Reading an antibody interface on an Acinetobacter HPt domain protein

The target was an HPt domain-containing protein from the Acinetobacter calcoaceticus/baumannii complex, and the binder was an antibody Fv.

Target sequence: MYKDFIINQIESSIKNMEDALSLDSKFNQQRQLNETMHYAKGLVTGLGLANVIDLNEYKMYIEDISDQHSALLEKIASNVLGKV

Starting design: VH: QVQLQQSDAELVKPGASVKISCKASGYGVNVSFMHWVKQKPEQGLEWIGYINITRGKAKYNEKFKGKATLTADKSSSTAYMQLNSLTSEDSAVYFCKMNTYGYWGQGTTLTVSS VL: DIVMTQSQKFMSTSLGNRVSVTCKASQNINRYVAWFQQKPGQSPKTLIYSASNRHSGVPDRFTGSGSGTDFTLTINNVQSEDLAEYFCQQSSDFPLTFGGGTKLEIK

Structure prediction before any mutation:
């Protein structure tokens, strides 16, 4: 069953949100964070509508994406003095 | 093939605490969520909660808040459940379960006896 | 909490027969139901998810059906290894909840 591959894609999309921290400005970091968040939400929503994941899995991943976004946004805010 | 290996059966006294482990292994395993389920022979199955192994955040059934504490070690793909202030009502078989793959651990029998 | 009711605690059948295990939800849960098989002394095994999708390795004689509040697990051509307890579980809202189980026996 290819569900393992699908789960790996979801997890990768959530982890990719961290890539925003490597960018050179707070504006670029927030932009990238929002773009990767929306990609991850879009992937999870599409898989839910296609019945590849069930409703509890959908809810769990949406919550995970929201938590990751909040944590990374806080890191971006606390890092205001360090980036060039 | 995914496998969930749980720690051994426990015999403990009332008032004690116990920590049950569940290690995920196997080809292609990417464990993100681990659920915990309680089974008493005469009462069926109760969902305790889940933990996000990657980020360490847990969600609990309200009935088990304060009783159960879920933690994880992402480097070893291991989830843990600690049960506190044990009473005879906590005697049961406890299962871990990967929601995303539908695999169940073998179960850990907890016996609370004075 | 969403209550899942399996009204029959026990069912008896003969090899080769068709049996249906039913499960009723206390509210509309769309298709967000799973079915598990638990043989004596073993952990549960996932049979069906999303009401009708067979889990990997599950024989095609197991079929799931229903939506809304009424769900059915049908076992065609019952085999000796099908003697087990069967549970439904809703996956629509937290807390996740299980039916009380139905024990299938052969006579």
């Amino acid at each position: 069953m290819y569900k393992d591959f699908i789960i790996n894609q979801i997890e990768s999309s959530i982890k990719n949100m961290e890539d925003a921290l490597s960018l050179d400005s707070k504006f670029n970091q927030q932009r990238q964070l929002n773009e990767t968040m929306h990609y991850a939400k879009g992937l999870v929503t599409g898989l839910g509508l296609a019945n590849v994941i069930d409703l509890n899995e959908y809810k769990m991943y949406i919550e995970d994406i929201s938590d990751q976004h909040s944590a990374l946004l806080e890191k971006i805010a606390s890092n205001v003095l360090g980036k060039v | 093939q995914v496998q969930l290996q749980q720690s051994d059966a426990e015999l403990v006294k009332p008032g004690a605490s116990v920590k049950i482990s569940c290690k995920a292994s196997g080809y292609g395993v990417n464990v993100s969520f681990m659920h915990w389920v309680k089974q008493k022979p005469e009462q069926g199955l109760e969902w305790i909660g889940y933990i996000n192994i990657t980020r360490g955040k847990a969600k609990y059934n309200e009935k088990f808040k304060g009783k159960a504490t879920l933690t994880a070690d992402k480097s070893s793909s291991t989830a843990y459940m600690q049960l506190n202030s044990l009473t005879s009502e906590d005697s049961a078989v406890y299962f871990c379960k990967m929601n995303t793959y539908g695999y169940w651990g073998q179960g850990t029998t907890l016996t609370v006896s004075s | 909490d969403i209550v899942m009711t399996q009204s029959q605690k026990f069912m008896s059948t003969s090899l080769g027969n068709r049996v249906s295990v039913t499960c009723k939800a206390s509210q509309n849960i769309n298709r967000y139901v799973a079915w598990f098989q638990q043989k004596p002394g073993q952990s549960p095994k996932t049979l069906i998810y999303s009401a009708s999708n067979r889990h990997s390795g599950v024989p095609d004689r197991f079929t799931g059906s229903g939506s809304g509040t009424d769900f059915t697990l049908t076992i065609n051509n019952v085999q000796s290894e099908d003697l087990a307890e069967y549970f439904c579980q809703q996956s629509s809202d937290f807390p996740l909840t299980f039916g009380g189980g139905t024990k299938l026996e052969i006579k």

Every structure and binding outcome here is a prediction drawn from a modelled interface, and none was measured. Binder residues carry H: for the heavy chain or L: for the light chain, and target residues have no prefix. Numbering runs sequentially along each chain and follows no antibody scheme.

The starting design sat against a largely helical, acidic surface. H:F33, H:H35, H:Y50 and L:F94 gathered around M60, with H:F33 also touching Y61. In CDR-H2, H:R55 formed salt bridges with E11 and D64, H:K57 with D67, and H:K59 with E63. In CDR-H1, H:N30 hydrogen-bonded to N8, and H:S32 to E11 and Y61. Nearby, H:N99 and L:S91 met N56, and L:Y32 lay against L55. This design was the first running best.

Trial 1. The edits were H:F33S/L:S92K. The phenylalanine in CDR-H1 had rested on M60 and Y61, and the serine in CDR-L3 had made a backbone hydrogen bond with K59. Set against the running best, the variant was a weaker predicted binder and was dropped. It could not be placed on the target with confidence. Losing a ring from a hydrophobic patch and putting a lysine near K59 were both plausible costs, but this trial could not separate them.

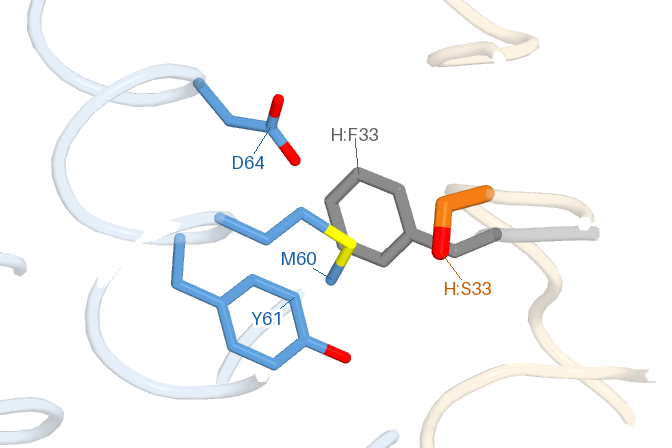
H:F33S beside M60, Y61 and D64, with the old side chain gray, the new one orange and target residues blue, as in all the close-ups. The close-ups each come from a single predicted structure, whose polar contacts are dashed; the text follows the consensus of the predictions, so the two can differ.

Trial 2. L:S50N changed a CDR-L2 serine that only grazed N51 and D54. The modelled interface bound no differently, so the serine stayed. The asparagine settled against D54, while elsewhere H:R55 lost its salt bridge with E11. The site apparently tolerated a somewhat larger neutral side chain without any net benefit.

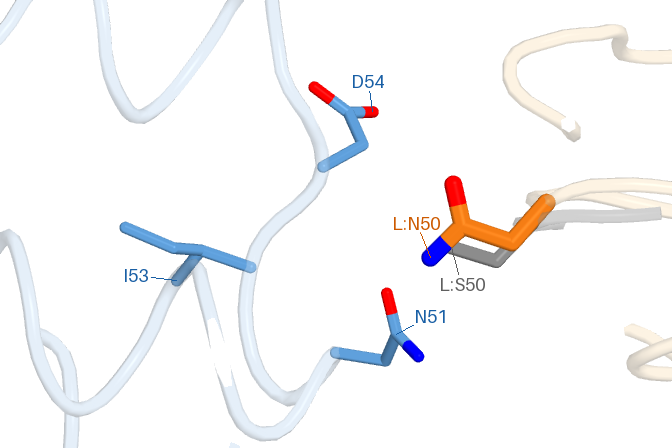
L:S50N with N51, I53 and D54 of the target.

Trial 3. H:G28H replaced a CDR-H1 glycine that had been in marginal contact with D4 and N8. With the edit introduced, predicted affinity held steady, and the running best was unchanged. The histidine found no lasting partner on the target, which suggested that this position lay outside the working interface.

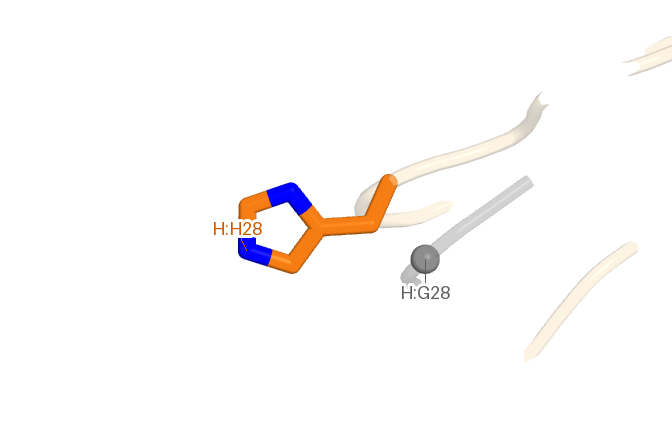
H:G28H, with no target residue near enough to be drawn.

Trial 4. H:S32T altered the CDR-H1 serine that touched E11 and hydrogen-bonded to both E11 and Y61. The edit appeared to boost predicted binding and was carried forward. Threonine preserved those hydrogen bonds and added packing against Y61, and L:S91 gained a backbone hydrogen bond with N56. Threonine offers the hydroxyl of serine plus a methyl group, so it probably filled space beside the aromatic ring at no cost to the polar contacts.

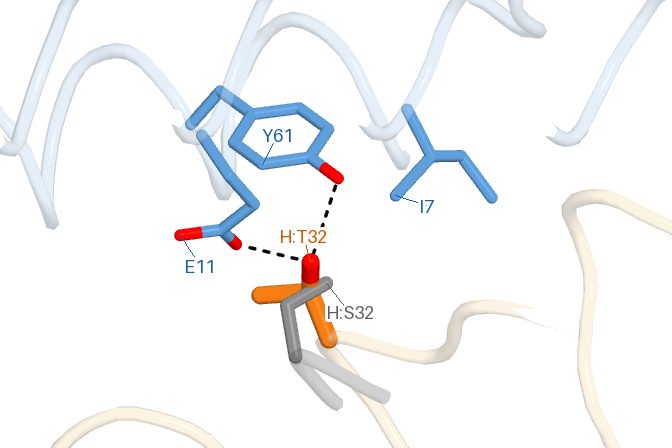
H:S32T among target residues I7, E11 and Y61.

Trial 5. L:F94Y added a hydroxyl to a CDR-L3 phenylalanine that, in the running best, only brushed N56 and M60. The computed effect on binding was unfavorable, and the edit was set aside. Tyrosine lay against N56 and hydrogen-bonded to it, while H:Y103 reached D4 and L:Y49 reached K3. However, H:H35 came away from M60, H:R55 stopped packing on D64, and L:S92 lost its bond with K59. A polar group here may have drawn the binder toward N56 at the expense of its fit around M60.

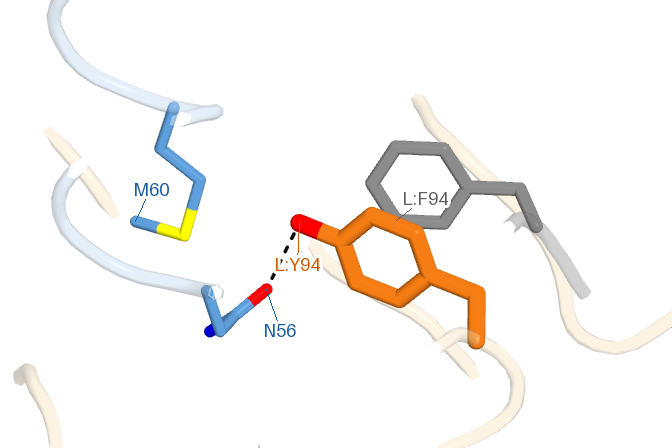
L:F94Y next to N56 and M60.

Trial 6. The edits were H:R55L/L:Y49Q. The arginine had formed salt bridges with E11 and D64, and the framework tyrosine had touched D54 and hydrogen-bonded to the backbone of N51. This variant was predicted to be a far weaker binder than the running best and was discarded. Leucine lay against I14, D64 and Q68, but glutamine held no consistent contact. The pose shifted, with H:T100 losing E57 and H:Y101 losing K3 and I7. Removing a positive charge from an acidic patch was a likely cost, although the missing ring could also have mattered.

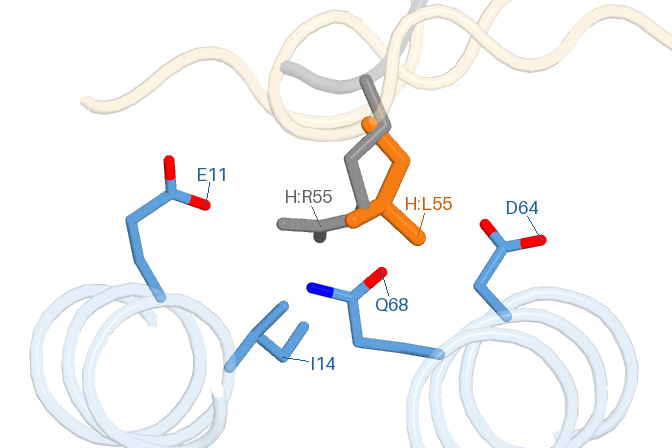
H:R55L with E11, I14, D64 and Q68.

Trial 7. H:F33M changed only the ring that now lay across E57, M60 and Y61. The modelled interface bound much worse, so phenylalanine was retained. Methionine touched M60 alone. CDR-H3 was also disturbed: H:T100 lost its hydrogen bond to E57, and H:Y101 moved from K3 and I7 to D54. Hydrophobicity alone was evidently insufficient. A broad, rigid ring probably covered this patch in a way that a flexible chain could not, which also fitted the result with serine in trial 1.

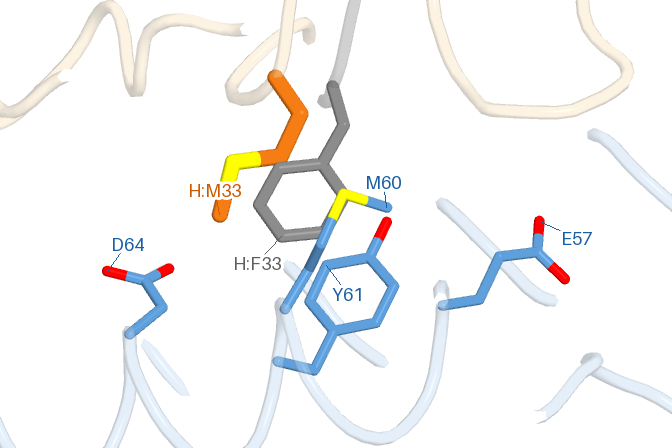
H:F33M facing E57, M60, Y61 and D64.

Trial 8. L:S91G removed the side chain of a CDR-L3 serine that pressed against N56 and made a backbone hydrogen bond with it. Predicted affinity rose, and this variant became the running best. Glycine kept the backbone bond, while H:Y101 lost contact with I7. No added contact explained the gain. One possibility was that glycine, with its lack of bulk and wider range of backbone angles, let the loop fit N56 more comfortably.

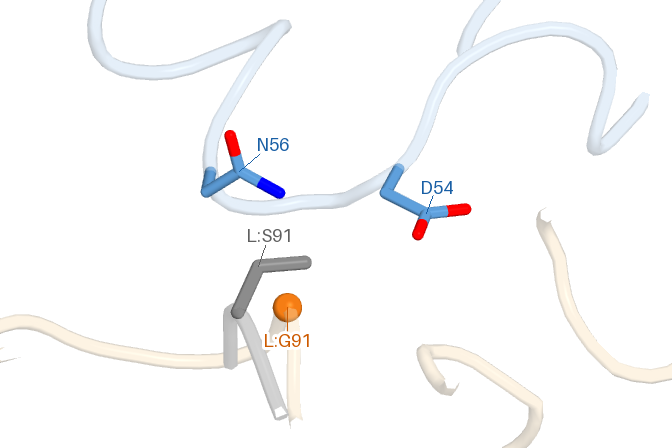
L:S91G near D54 and N56, with the old binder superimposed on the new pose.

Trial 9. The edits were L:S50D/L:D93Y. The serine had sat at the fringe of N51 and D54, and the CDR-L3 aspartate had formed a salt bridge with K59. Together they appeared to compromise predicted binding severely, and neither was kept. No reliable pose emerged. The pair put a negative charge near D54, where neutral asparagine had been tolerated, and removed the charge that complemented K59. Either change, or both, could have been responsible.

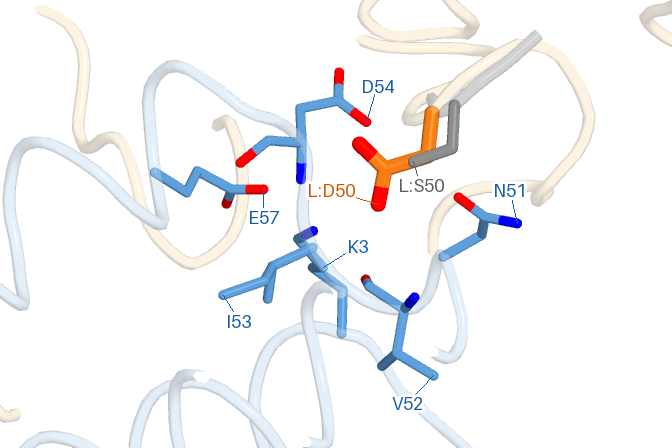
L:S50D with K3, N51, V52, I53, D54 and E57, the variant superimposed on the earlier design's pose.

Trial 10. L:G91A added a methyl group to the glycine whose backbone hydrogen-bonded to N56. The computed verdict on binding was strongly unfavorable, and glycine stayed. Alanine touched D54 and bonded to N56 backbone to backbone, so the contacts did not account for the size of the loss. Since both serine and alanine fared worse than glycine, the position seemed to prefer having no side chain, perhaps for reasons of loop geometry.

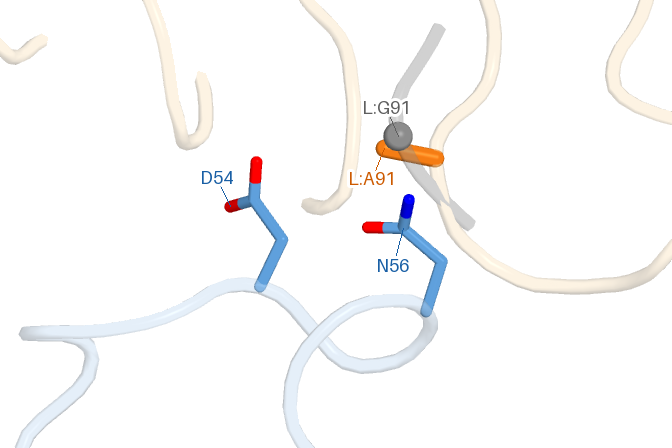
L:G91A beside D54 and N56.

Trial 11. The edits were H:G28N/L:H55Y, in CDR-H1 and CDR-L2. Neither old residue had kept a regular contact with the target. The variant was a stronger predicted binder than the running best, and both edits were carried forward. The asparagine remained unengaged, but the tyrosine lay against K3 and hydrogen-bonded to D4, and its neighbor L:S56 reached M1. The H:N30 bond to N8 and the H:K59 salt bridge with E63 were lost. A tyrosine can pack along a lysine while donating a hydrogen bond to a carboxylate, which offered a plausible explanation, but neither edit was tested alone.

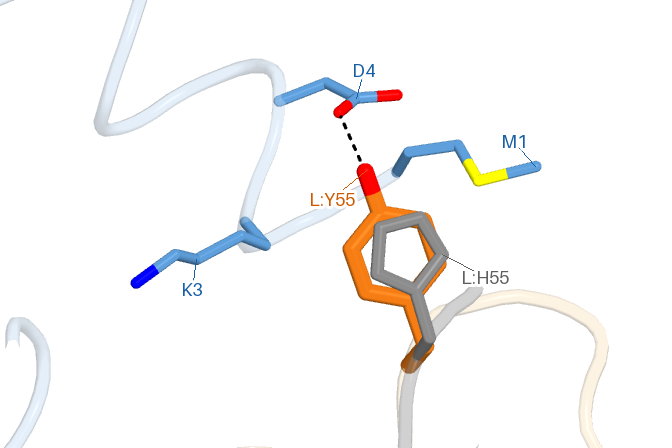
L:H55Y with M1, K3 and D4.

Trial 12. H:Y101L replaced a CDR-H3 tyrosine that by now hydrogen-bonded to D54 and N56 and lay against D54 and E57. The modelled interface bound worse, and the edit was rejected. Leucine went to D4 and I7 instead. H:T100 lost N56 and L:S50 lost its bond to D54, although CDR-L3 gained backbone bonds with L55 and N56. The tyrosine had probably helped organize the polar contacts around D54 and N56, a job for which leucine has no hydrogen-bonding group.

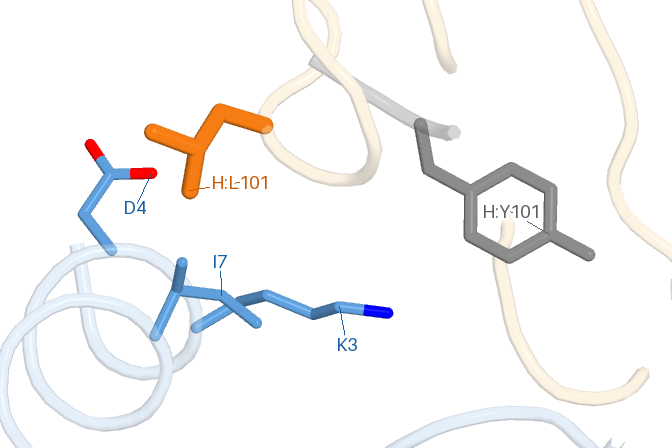
H:Y101L near K3, D4 and I7, with the old binder superimposed on the new pose.

Trial 13. H:Y101K put a positive charge in place of the same tyrosine, the partner of D54, N56 and E57. Predicted affinity fell, so tyrosine remained. Lysine also turned toward D4 and I7, adding a hydrogen bond to N8 and a salt bridge with E11. H:T100 left N56 for I7 and Y61, and L:S50 again lost D54. Both replacements had abandoned the same patch, and even a new salt bridge apparently could not make up for that.

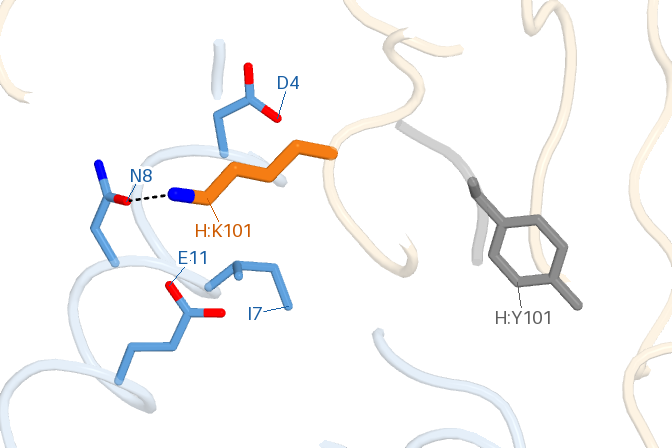
H:Y101K among D4, I7, N8 and E11, with the old binder superimposed on the new pose.

Trial 14. The edits were H:R55K/L:G91I. The arginine had formed a salt bridge with D64, touched D67 and hydrogen-bonded to Q68, while the glycine had held N56 through its backbone. The pair appeared to damage predicted binding badly and was dropped. The model gave no trustworthy arrangement of the complex. Isoleucine was a natural suspect, given the cost of even alanine at that position. Lysine preserved the charge but not the hydrogen-bonding geometry of arginine, and its own effect remained unknown.

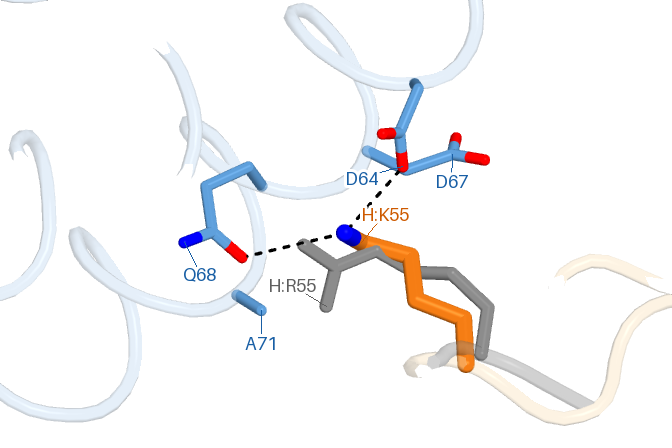
H:R55K with D64, D67, Q68 and A71.

Trial 15. L:F94N exchanged the ring, now seated on N56 and M60, for a small amide. The computed effect on binding was unfavorable, and phenylalanine was kept. Asparagine hydrogen-bonded to N56 but did not touch M60. H:K59 regained E63, but H:T100 lost its packing on N56, H:Y101 its bond to N56, and L:S50 its bond to D54. As with tyrosine in trial 5, a new bond to N56 came with losses elsewhere, suggesting that this position was better served by a nonpolar ring.

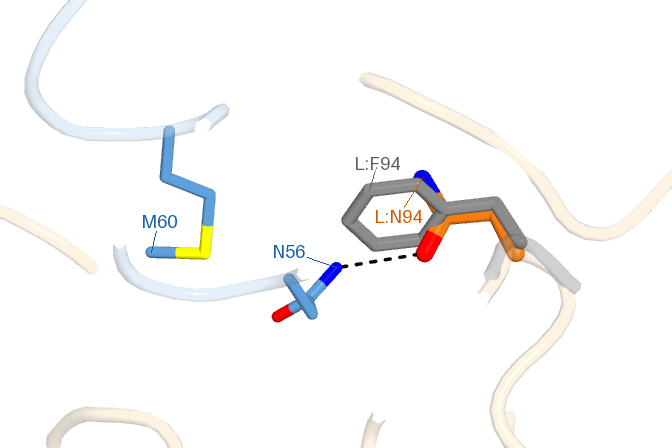
L:F94N beside N56 and M60.

Trial 16. L:Y49E placed an acid at the framework position whose tyrosine now lay against K3. Compared with the running best, the variant was predicted to bind far more weakly, and it was discarded. Glutamate formed a salt bridge with K3 but also came close to the negatively charged E57. H:Y101 lost its bonds to D54 and N56, while H:N99 engaged E57. Repulsion and the loss of the ring probably outweighed the new ion pair. The glutamine variant in trial 6 had lacked that ring too.

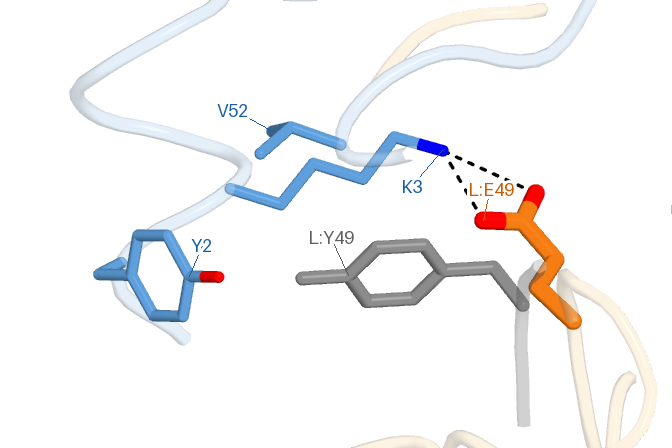
L:Y49E with Y2, K3 and V52.

Trial 17. The edits were H:N99Y/H:T100S, adjacent in CDR-H3. The asparagine had only skimmed I7, E11 and Y61, whereas the threonine had packed against N56 and hydrogen-bonded to it. The modelled interface bound about equally well, so the running best stood. The loop traded roles: H:Y99 took over D54 and E57, and H:Y101 moved to D4, I7 and E11. H:S100 touched I7 and bonded to E57 and Y61, while H:H35 left M60. Unlike in trials 12 and 13, a tyrosine still covered D54 and E57, which may explain why this rearrangement was tolerated.

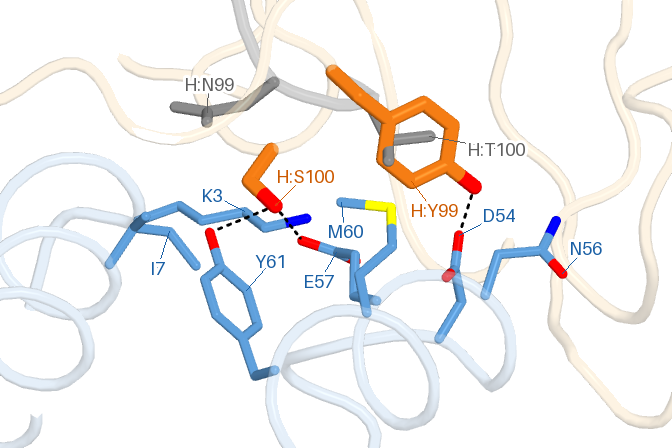
H:N99Y/H:T100S with K3, I7, D54, N56, E57, M60 and Y61, the old binder superimposed on the new pose.

Trial 18. H:Y103F removed the hydroxyl from a CDR-H3 tyrosine that hydrogen-bonded to D4. Predicted affinity held steady, and the edit was not adopted. Phenylalanine made no persistent contact, and L:S56 came off M1. These peripheral contacts seemed to contribute little, perhaps because water readily replaces an exposed hydrogen bond.

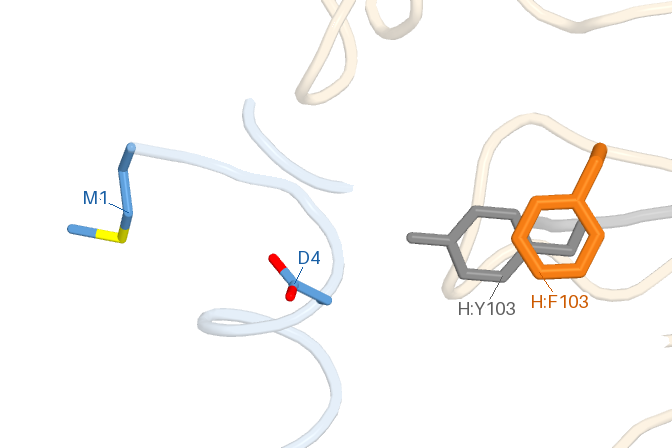
H:Y103F near M1 and D4.

The best design overall was the one from trial 11, carrying H:G28N/H:S32T/L:H55Y/L:S91G. It was predicted to bind far better than the starting design, and its interface was modelled with confidence.

Final design: VH: QVQLQQSDAELVKPGASVKISCKASGYNVNVTFMHWVKQKPEQGLEWIGYINITRGKAKYNEKFKGKATLTADKSSSTAYMQLNSLTSEDSAVYFCKMNTYGYWGQGTTLTVSS VL: DIVMTQSQKFMSTSLGNRVSVTCKASQNINRYVAWFQQKPGQSPKTLIYSASNRYSGVPDRFTGSGSGTDFTLTINNVQSEDLAEYFCQQGSDFPLTFGGGTKLEIK

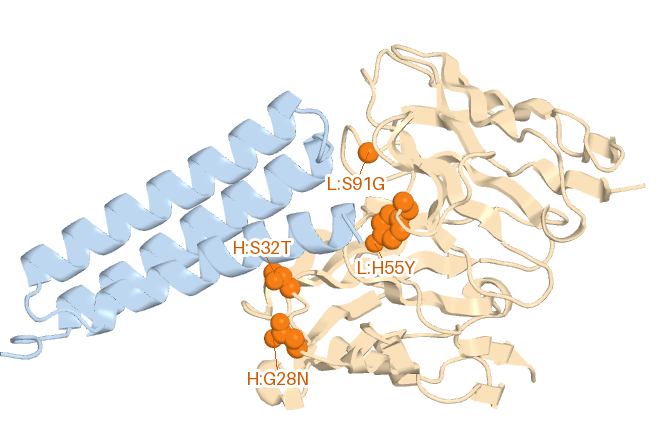
The whole final complex, with the target pale blue, the binder pale orange and the side chains that differ from the start as orange spheres.

For this target, the predictions favored nonpolar rings around M60: phenylalanine at H:33, spanning M60 and Y61, and at L:94. They favored threonine at H:32 beside E11, glycine at L:91 against N56, and a CDR-H3 tyrosine over D54 and E57, supplied by H:Y101. Near K3 they favored tyrosine at L:49 and, with less certainty, at L:55. The best design also matched charges, with H:R55 at D64, H:K57 at E63 and D67, and L:D93 at K59, though none of these was tested by a lone edit. H:28 and the hydroxyl of H:Y103 appeared to matter little.

The predictions argued against any side chain at L:91, a flexible substitute for H:F33, polar groups at L:94, and acids close to E57 or, more tentatively, D54. A new hydrogen bond or salt bridge did not pay when it came at the cost of the fit around M60 or the contacts with D54 and N56.